The target is a PqqD family protein from Chloroflexota. Its site consists mainly of β-strands and their connecting loops, with a helix to one side.

Target sequence: MNNYPIIHPGLTWRLLDGEAVIVSPVTGEIRVLNQVGAEIWQMVANDFTFAQIVSAITKQYGLSAKEAESDLSNFLVDLEDRGLISWQK

Starting minibinder, 89 residues: DEKLFFFFNNKPGFSIKIDFEALRGSNRDAWKEILKGFSEVFGNEEIERVIEKKLEKIRKLPLKERLEGIADIAEFLLREAKKAEREAQ

In silico complex, binder last:
Amino acid sequence: MNNYPIIHPGLTWRLLDGEAVIVSPVTGEIRVLNQVGAEIWQMVANDFTFAQIVSAITKQYGLSAKEAESDLSNFLVDLEDRGLISWQK
Amino acid sequence: DEKLFFFFNNKPGFSIKIDFEALRGSNRDAWKEILKGFSEVFGNEEIERVIEKKLEKIRKLPLKERLEGIADIAEFLLREAKKAEREAQ
């Protein structure tokens, strides 16, 4: 993917010890992301592209680009399916 | 689902789905469904009683404060999950 994921406007979210708690007043969903998910969430909040996030997690966790792309894609699709993000461009 | 410490590798954190209309209303049956949503993630009677008391207080607040209260409950559950993980070691 070469688009930007965008946090759905109107969410309330917080960090707790490196994990993220996300509350959506639109969908009514509460989601808790573990430390890795919260790091990705914060990169999305800072306007990282899909490719930039892949590069960051490959470097940080020693994953191949293929593994990182697959895991990241699955994670972001799950977030999109839950109405927590959308895609720009 | 036993899910509380999933890692990034294609295993996102946990989530709880709450009916958006229930969150807006004051109907007791609707708020019992909110409690059920939390209880399905955590099948501990002591935790359930704490959540129930917190929800009773939250229901009396304006919507914005209810969302913040829901986030507080999610933080509470995250702390309890981390505590349970440590004790299981």

All structures and outcomes here are computed predictions, and no binding was measured. The starting design cannot be placed reliably on the target. Each round applies swaps to the current lead, the best binder so far.

## Round 1: F8L, F20P

In the F8L/F20P variant, the predicted interaction with the target is strengthened, and it becomes the current lead. A defined complex emerges, with binder Pro20, in helix 2, resting against target Val26, Thr27 and Gly28. Binder Leu8, in helix 1, only grazes target Asn34. Compact, rigid proline may suit the target's turn better than phenylalanine, although neither swap is tested alone.

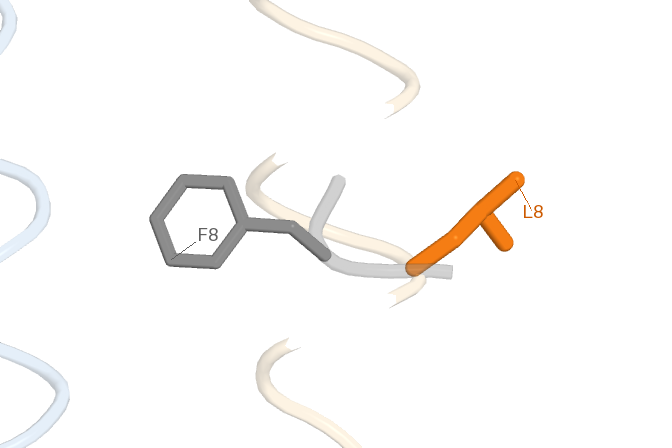
F8L, with the old binder laid onto the new pose and no target residue near enough to draw; close-ups show old side chains gray, new ones orange and target residues blue. Each close-up shows one of several predicted models, with close polar atoms joined by dashes; a bond that most other predictions lack is treated as absent in the text.

## Round 2: E2Q, L8N, I16V, A71L

Were the binder to take on E2Q, L8N, I16V and A71L, the expected result would be little change in binding, so the lead stays. In binder helix 5, Leu71 covers target Thr12, Trp13, Arg14, Val21 and Val23, a patch alanine hardly reaches. Binder Glu68, however, loses its backbone hydrogen bond to target Arg14, possibly offsetting the gain. Binder Val16 keeps the backbone pairing with target Ile30, while Gln2 and Asn8 only skim the target.

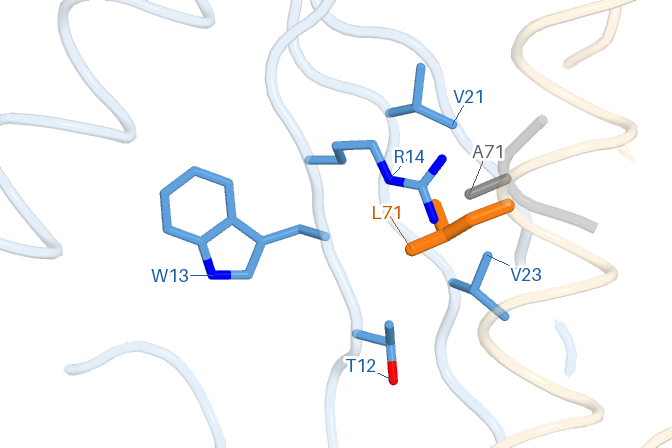
A71L with target Thr12, Trp13, Arg14, Val21 and Val23.

## Round 3: F6L, N9Y, L67A, L78M

Per the model, combining F6L, N9Y, L67A and L78M probably does not alter affinity, and the lead is retained. Binder Met78 adds target Leu16 and Val21 to leucine's contacts, and binder Tyr9 hydrogen-bonds to the backbone of target Asn74 and Phe75. In exchange, binder Leu6 gives up phenylalanine's largely hydrophobic contacts, and binder Ala67 no longer reaches target Thr12. These changes may cancel.

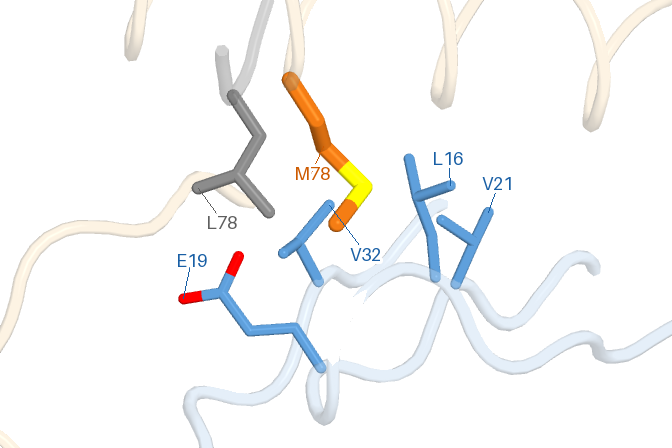
L78M with target Leu16, Glu19, Val21 and Val32.

## Round 4: K3Y, F6Y, N10Y, K17N

With K3Y, F6Y, N10Y and K17N, the modelled interaction is preserved, and the swaps are not adopted. Binder Tyr10 lies against target Arg31, Leu33, Leu79 and Arg82 and hydrogen-bonds to Asp78, whereas asparagine had no stable partner. Binder Tyr3 meets target Leu63. However, binder positions 6 and 17 lose packing, and binder Phe14 loses its backbone pairing with target Val32, so contact appears merely redistributed.

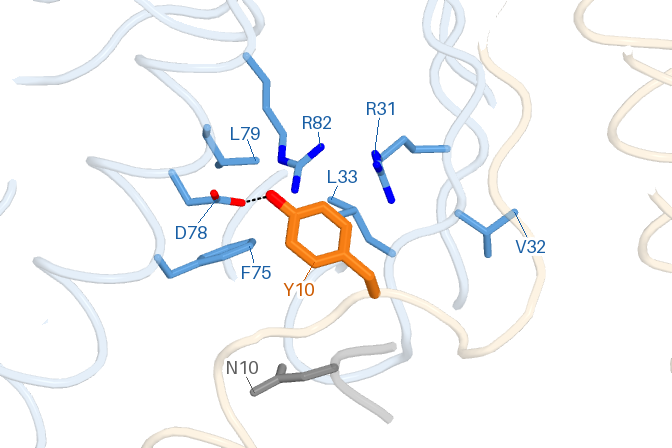
N10Y, with the old binder laid onto the new pose, among target residues including Arg31, Leu33, Asp78, Leu79 and Arg82.

## Round 5: L8R, L23N

Were the binder to acquire L8R and L23N, the result would be a loss of predicted binding, so both are dropped. The variant has no reliable placement. In the lead, binder Leu23 sits against target Gly28, and a polar amide may replace that contact poorly. Position 8 accepted asparagine in round 2, but long, charged arginine could still be responsible.

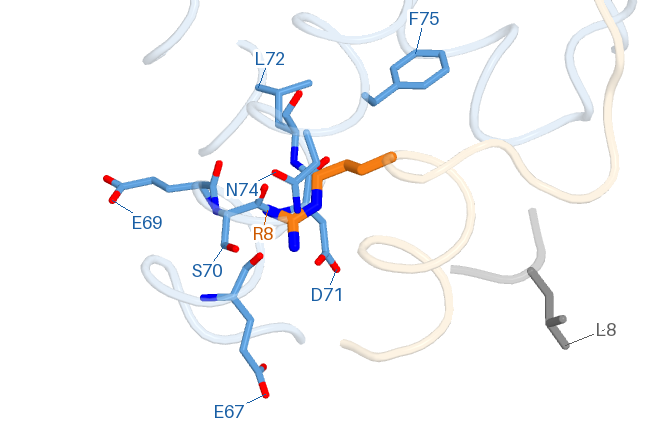
L8R, with the variant laid onto the earlier pose, near target residues including Glu67, Asp71, Asn74 and Phe75.

## Round 6: F7D, P12A, F14Y, I70E

According to the model, F7D, P12A, F14Y and I70E together probably lower affinity sharply, and the lead stands. No dependable complex forms. In the lead, binder Ile70 contacts target Val23 and Ile30, a nonpolar surface where burying glutamate should be costly. F7D also puts an acid where phenylalanine touched target Asp71. Either could contribute, as could the swaps at binder positions 12 and 14, beside target Val32.

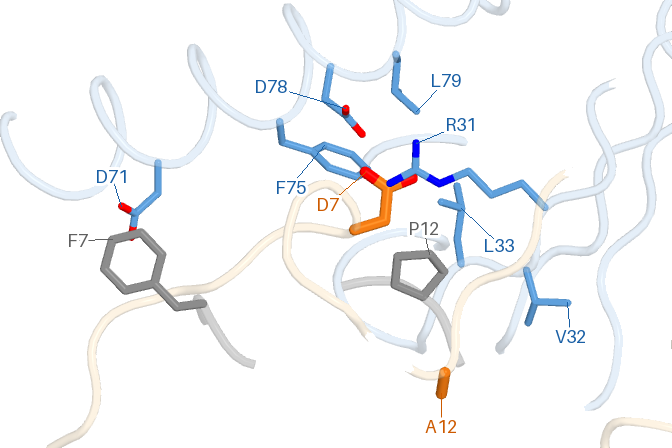
F7D and P12A, with the variant laid onto the earlier pose, near target residues including Val32, Leu33, Asp71 and Phe75.

## Round 7: K3N, I18T

In the K3N/I18T variant, the computed interaction is essentially preserved, leaving the lead unchanged. Thr18, in the binder's strand, keeps the backbone hydrogen bond to target Gly28 but leans on that glycine in place of target Ile30. Binder Asn3 only brushes target Asp71. Isoleucine's side chain therefore seems to add little at position 18.

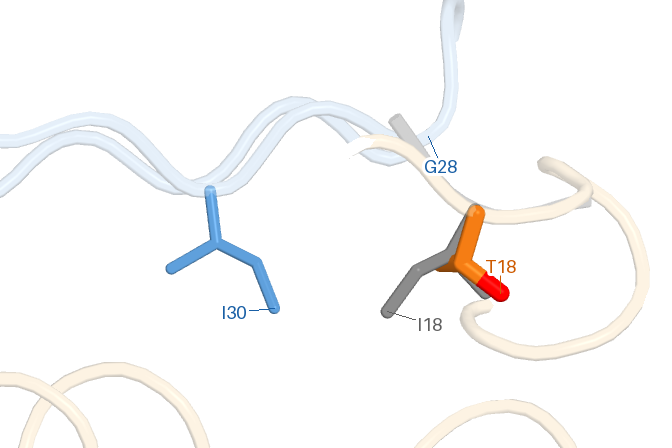
I18T with target Gly28 and Ile30.

## Round 8: G13V, L77F

Were the binder to take on G13V and L77F, the result would be a large improvement in predicted binding, and this variant becomes the current lead. Binder Gly13 scarcely met target Val32, whereas Val13 pairs with its backbone and packs against both it and target Asn34. Valine favors an extended backbone and plausibly steadies this end of the binder's strand. Binder position 77 makes no lasting target contact before or after, though an effect through the fold cannot be excluded.

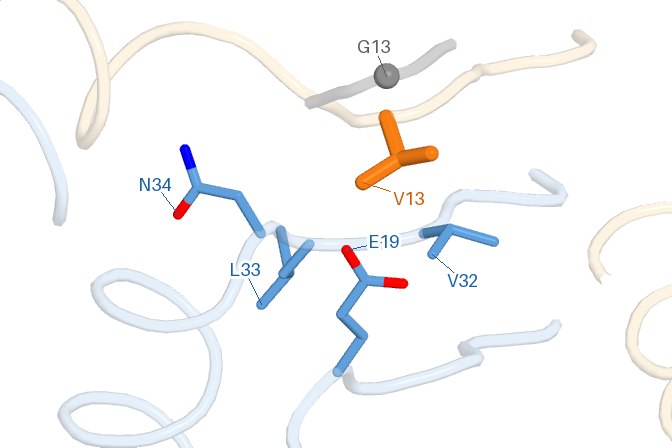
G13V with target Glu19, Val32, Leu33 and Asn34.

## Round 9: F5W, K17T, L67H, E75D

Per the model, the set F5W, K17T, L67H and E75D probably lowers affinity greatly, and it is discarded. The binder no longer docks convincingly. In the lead, binder Glu75 forms a salt bridge with target Arg14 and touches Leu16, which shorter aspartate may struggle to do. Histidine is also more polar than the leucine facing target Pro25. Binder Phe5 and Lys17 contacted target Tyr61 and Thr27, respectively, so the cause remains unassigned.

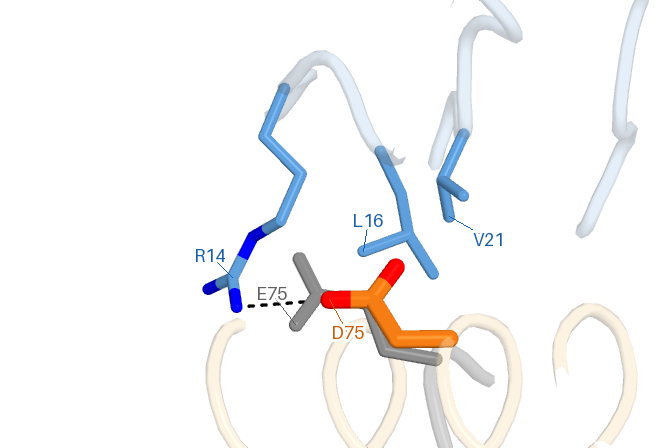
E75D with target Arg14, Leu16 and Val21.

## Round 10: F6E, I16V, I18Y, I58V

With F6E, I16V, I18Y and I58V, the predicted interaction is strengthened, and all are carried into the current lead. Binder Tyr18 keeps the backbone pairing with target Gly28, spreads over Val23, Glu29 and Ile30, and hydrogen-bonds to the Ser24 backbone. A hydroxyl-tipped ring seems well matched to this nonpolar patch with a polar rim. Binder Val16 gains packing against target Ile30, binder Glu6 loses phenylalanine's contact with target Asp71, and position 58 stays off the interface. Tyrosine is the likeliest contributor, but is not isolated.

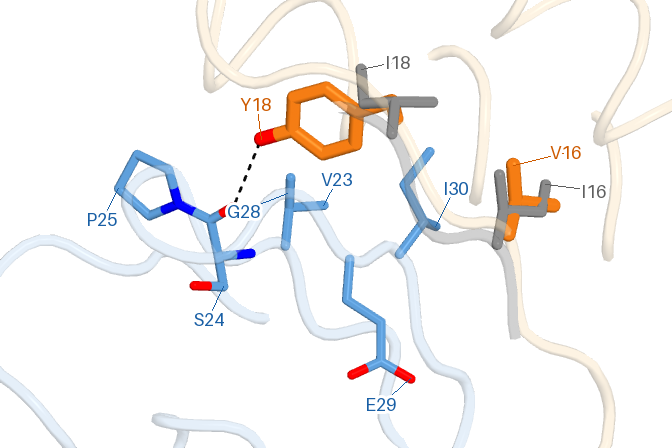
I18Y and I16V with target Val23, Ser24, Pro25, Gly28, Glu29 and Ile30.

## Round 11: S15T, D72A

Were the binder to adopt S15T and D72A, a large loss of binding would be expected, so the lead is kept. Binder Thr15 retains serine's hydrogen bond to target Glu29 and adds another to the Ile30 backbone. Binder Ala72, however, cannot form aspartate's salt bridge with target Arg14. The missing charge pair is the more plausible cause, although binder Lys17 also loses contact with target Glu29.

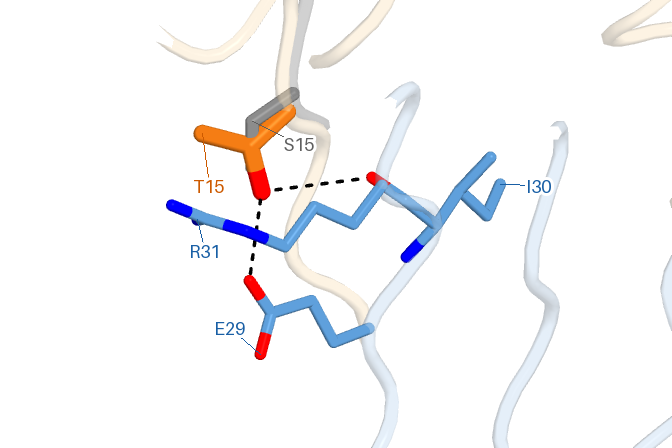
S15T with target Glu29, Ile30 and Arg31.

## Round 12: P20M, E75F

The model indicates that P20M with E75F probably lowers affinity steeply, and neither is kept. The binding arrangement becomes uncertain. Phenylalanine at binder position 75 removes a charge partner of target Arg14, while methionine replaces the rigid proline beside target Gly28. Both explanations agree with earlier rounds, since designs with Asp75 or Phe20 also lacked a reliable placement.

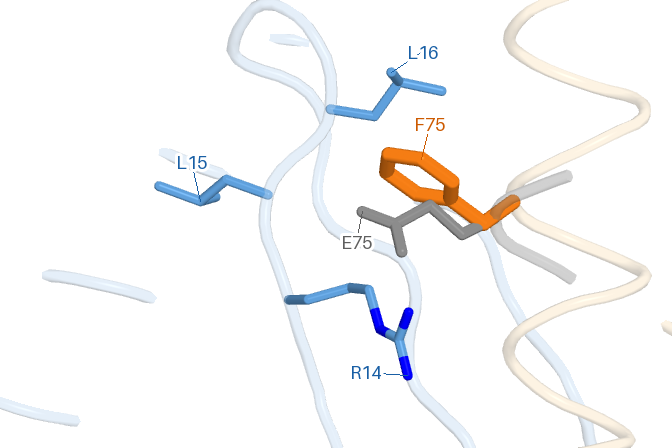
E75F with target Arg14, Leu15 and Leu16.

## Round 13: F7K, A71L

In the F7K/A71L variant, the modelled interaction is preserved, and the lead does not change. Binder Leu71 again extends beyond target Arg14 to Thr12, Trp13, Val21 and Val23, and binder Lys7 newly reaches target Asn34 and Val36. As in round 2, binder Glu68 loses its backbone hydrogen bond to target Arg14, suggesting that bulk at position 71 gains contact at a neighbor's expense.

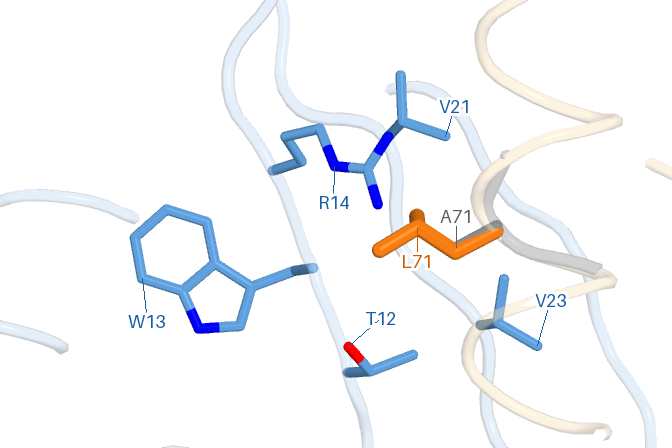
A71L with target Thr12, Trp13, Arg14, Val21 and Val23.

## Round 14: F5N, V16I

Were the binder to take on F5N and V16I, predicted binding would hardly change, so the lead remains. Binder Ile16 matches valine's backbone pairing and packing with target Ile30, suggesting that either branched side chain serves. Binder Asn5 loses phenylalanine's contact with target Asp71 at no evident cost.

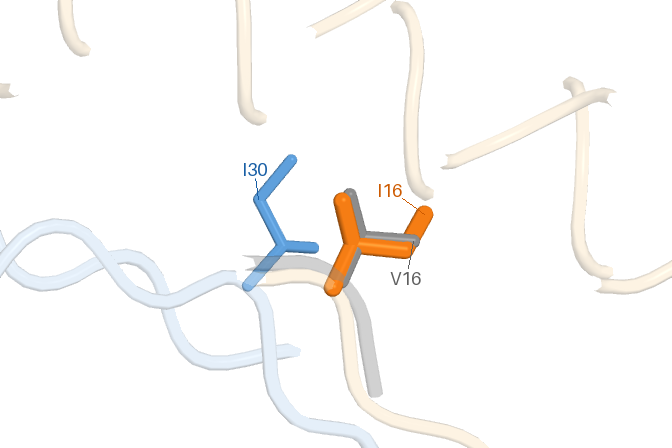
V16I with target Ile30.

## Round 15: V13T, Y18I

Per the model, V13T with Y18I probably lowers affinity by a wide margin, and the pair is rejected. Both positions keep their backbone pairing, which points to the side chains. Binder Ile18 lacks tyrosine's contacts with target Val23, Ser24, Glu29 and Ile30, and binder Val16 and Leu67 also lose packing, reversing gains from round 10. Binder Thr13 hydrogen-bonds to target Glu19 but leaves Asn34, and its polarity beside target Val32 may add to the penalty.

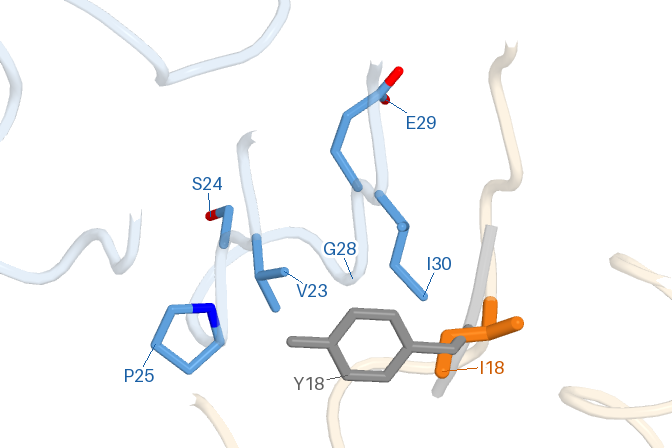
Y18I with target Val23, Ser24, Pro25, Gly28, Glu29 and Ile30.

## Round 16: K3H, F14W, V16S, Y18T

With K3H, F14W, V16S and Y18T, the computed interaction is severely weakened, and the lead holds. No trustworthy complex remains. Small, polar residues at binder positions 16 and 18 probably strip the cover from target Ile30, and tryptophan may crowd target Val32. Thr18 was tolerated in round 7, but there it replaced isoleucine and position 16 stayed hydrophobic. Binder Lys3 had no stable contact to lose.

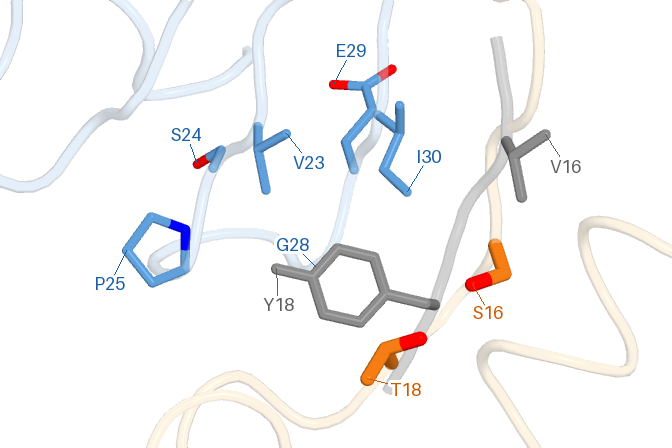
Y18T and V16S with target Val23, Ser24, Pro25, Gly28, Glu29 and Ile30.

## Round 17: E2I, F5I

Were the binder to acquire E2I and F5I, no appreciable change in binding would be expected, and neither is adopted. Binder Ile5 keeps phenylalanine's contact with target Asp71, adds a backbone hydrogen bond there and reaches Asn74. Binder Ile2 just grazes target Leu63. Added contact near the binder's N-terminus again appears to bring little.

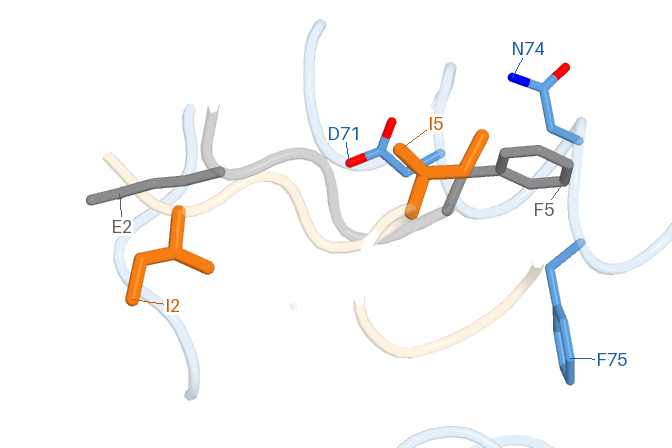
F5I and E2I with target Asp71, Asn74 and Phe75.

## The resulting design

The best design is the round 10 lead, which is predicted to bind far better than the start and has a confidently modelled interface. It carries F6E, F8L, G13V, I16V, I18Y, F20P, I58V and L77F.

Final sequence: DEKLFEFLNNKPVFSVKYDPEALRGSNRDAWKEILKGFSEVFGNEEIERVIEKKLEKVRKLPLKERLEGIADIAEFFLREAKKAEREAQ

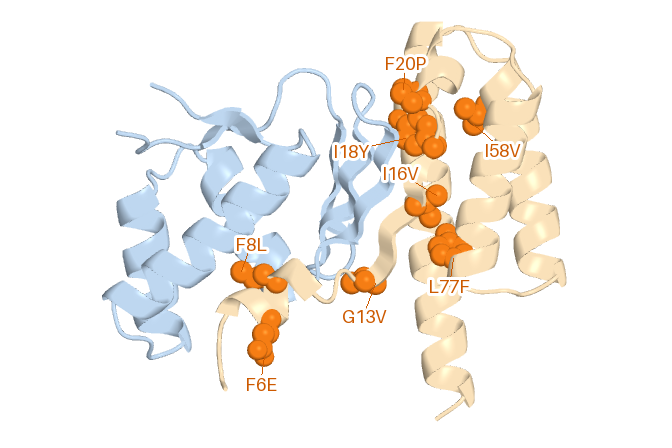
The final complex, with the target pale blue, the binder pale orange and side chains that differ from the start as orange spheres.

The predictions favor a binder strand whose positions 13, 14, 16 and 18 pair with the backbone of target Val32, Ile30 and Gly28. Because swaps always came in groups, individual preferences are inferred. On the binder, they point to valine at 13, valine or isoleucine at 16, tyrosine at 18 and proline at 20, beside the target's turn.

Binder helix 5 supplies the other main surface. There the predictions favor acidic Glu68, Asp72 and Glu75 around target Arg14, with nonpolar side chains at binder positions 67, 70 and 78 facing target Pro25, Val23, Ile30, Leu16 and Val32. Extra contact from binder helix 1 or a larger residue at 71 brings no clear predicted benefit. The changes to avoid are removing or shortening the acids that meet target Arg14, giving up binder Tyr18, and making binder positions 16 or 70 polar or charged where they cover target Ile30.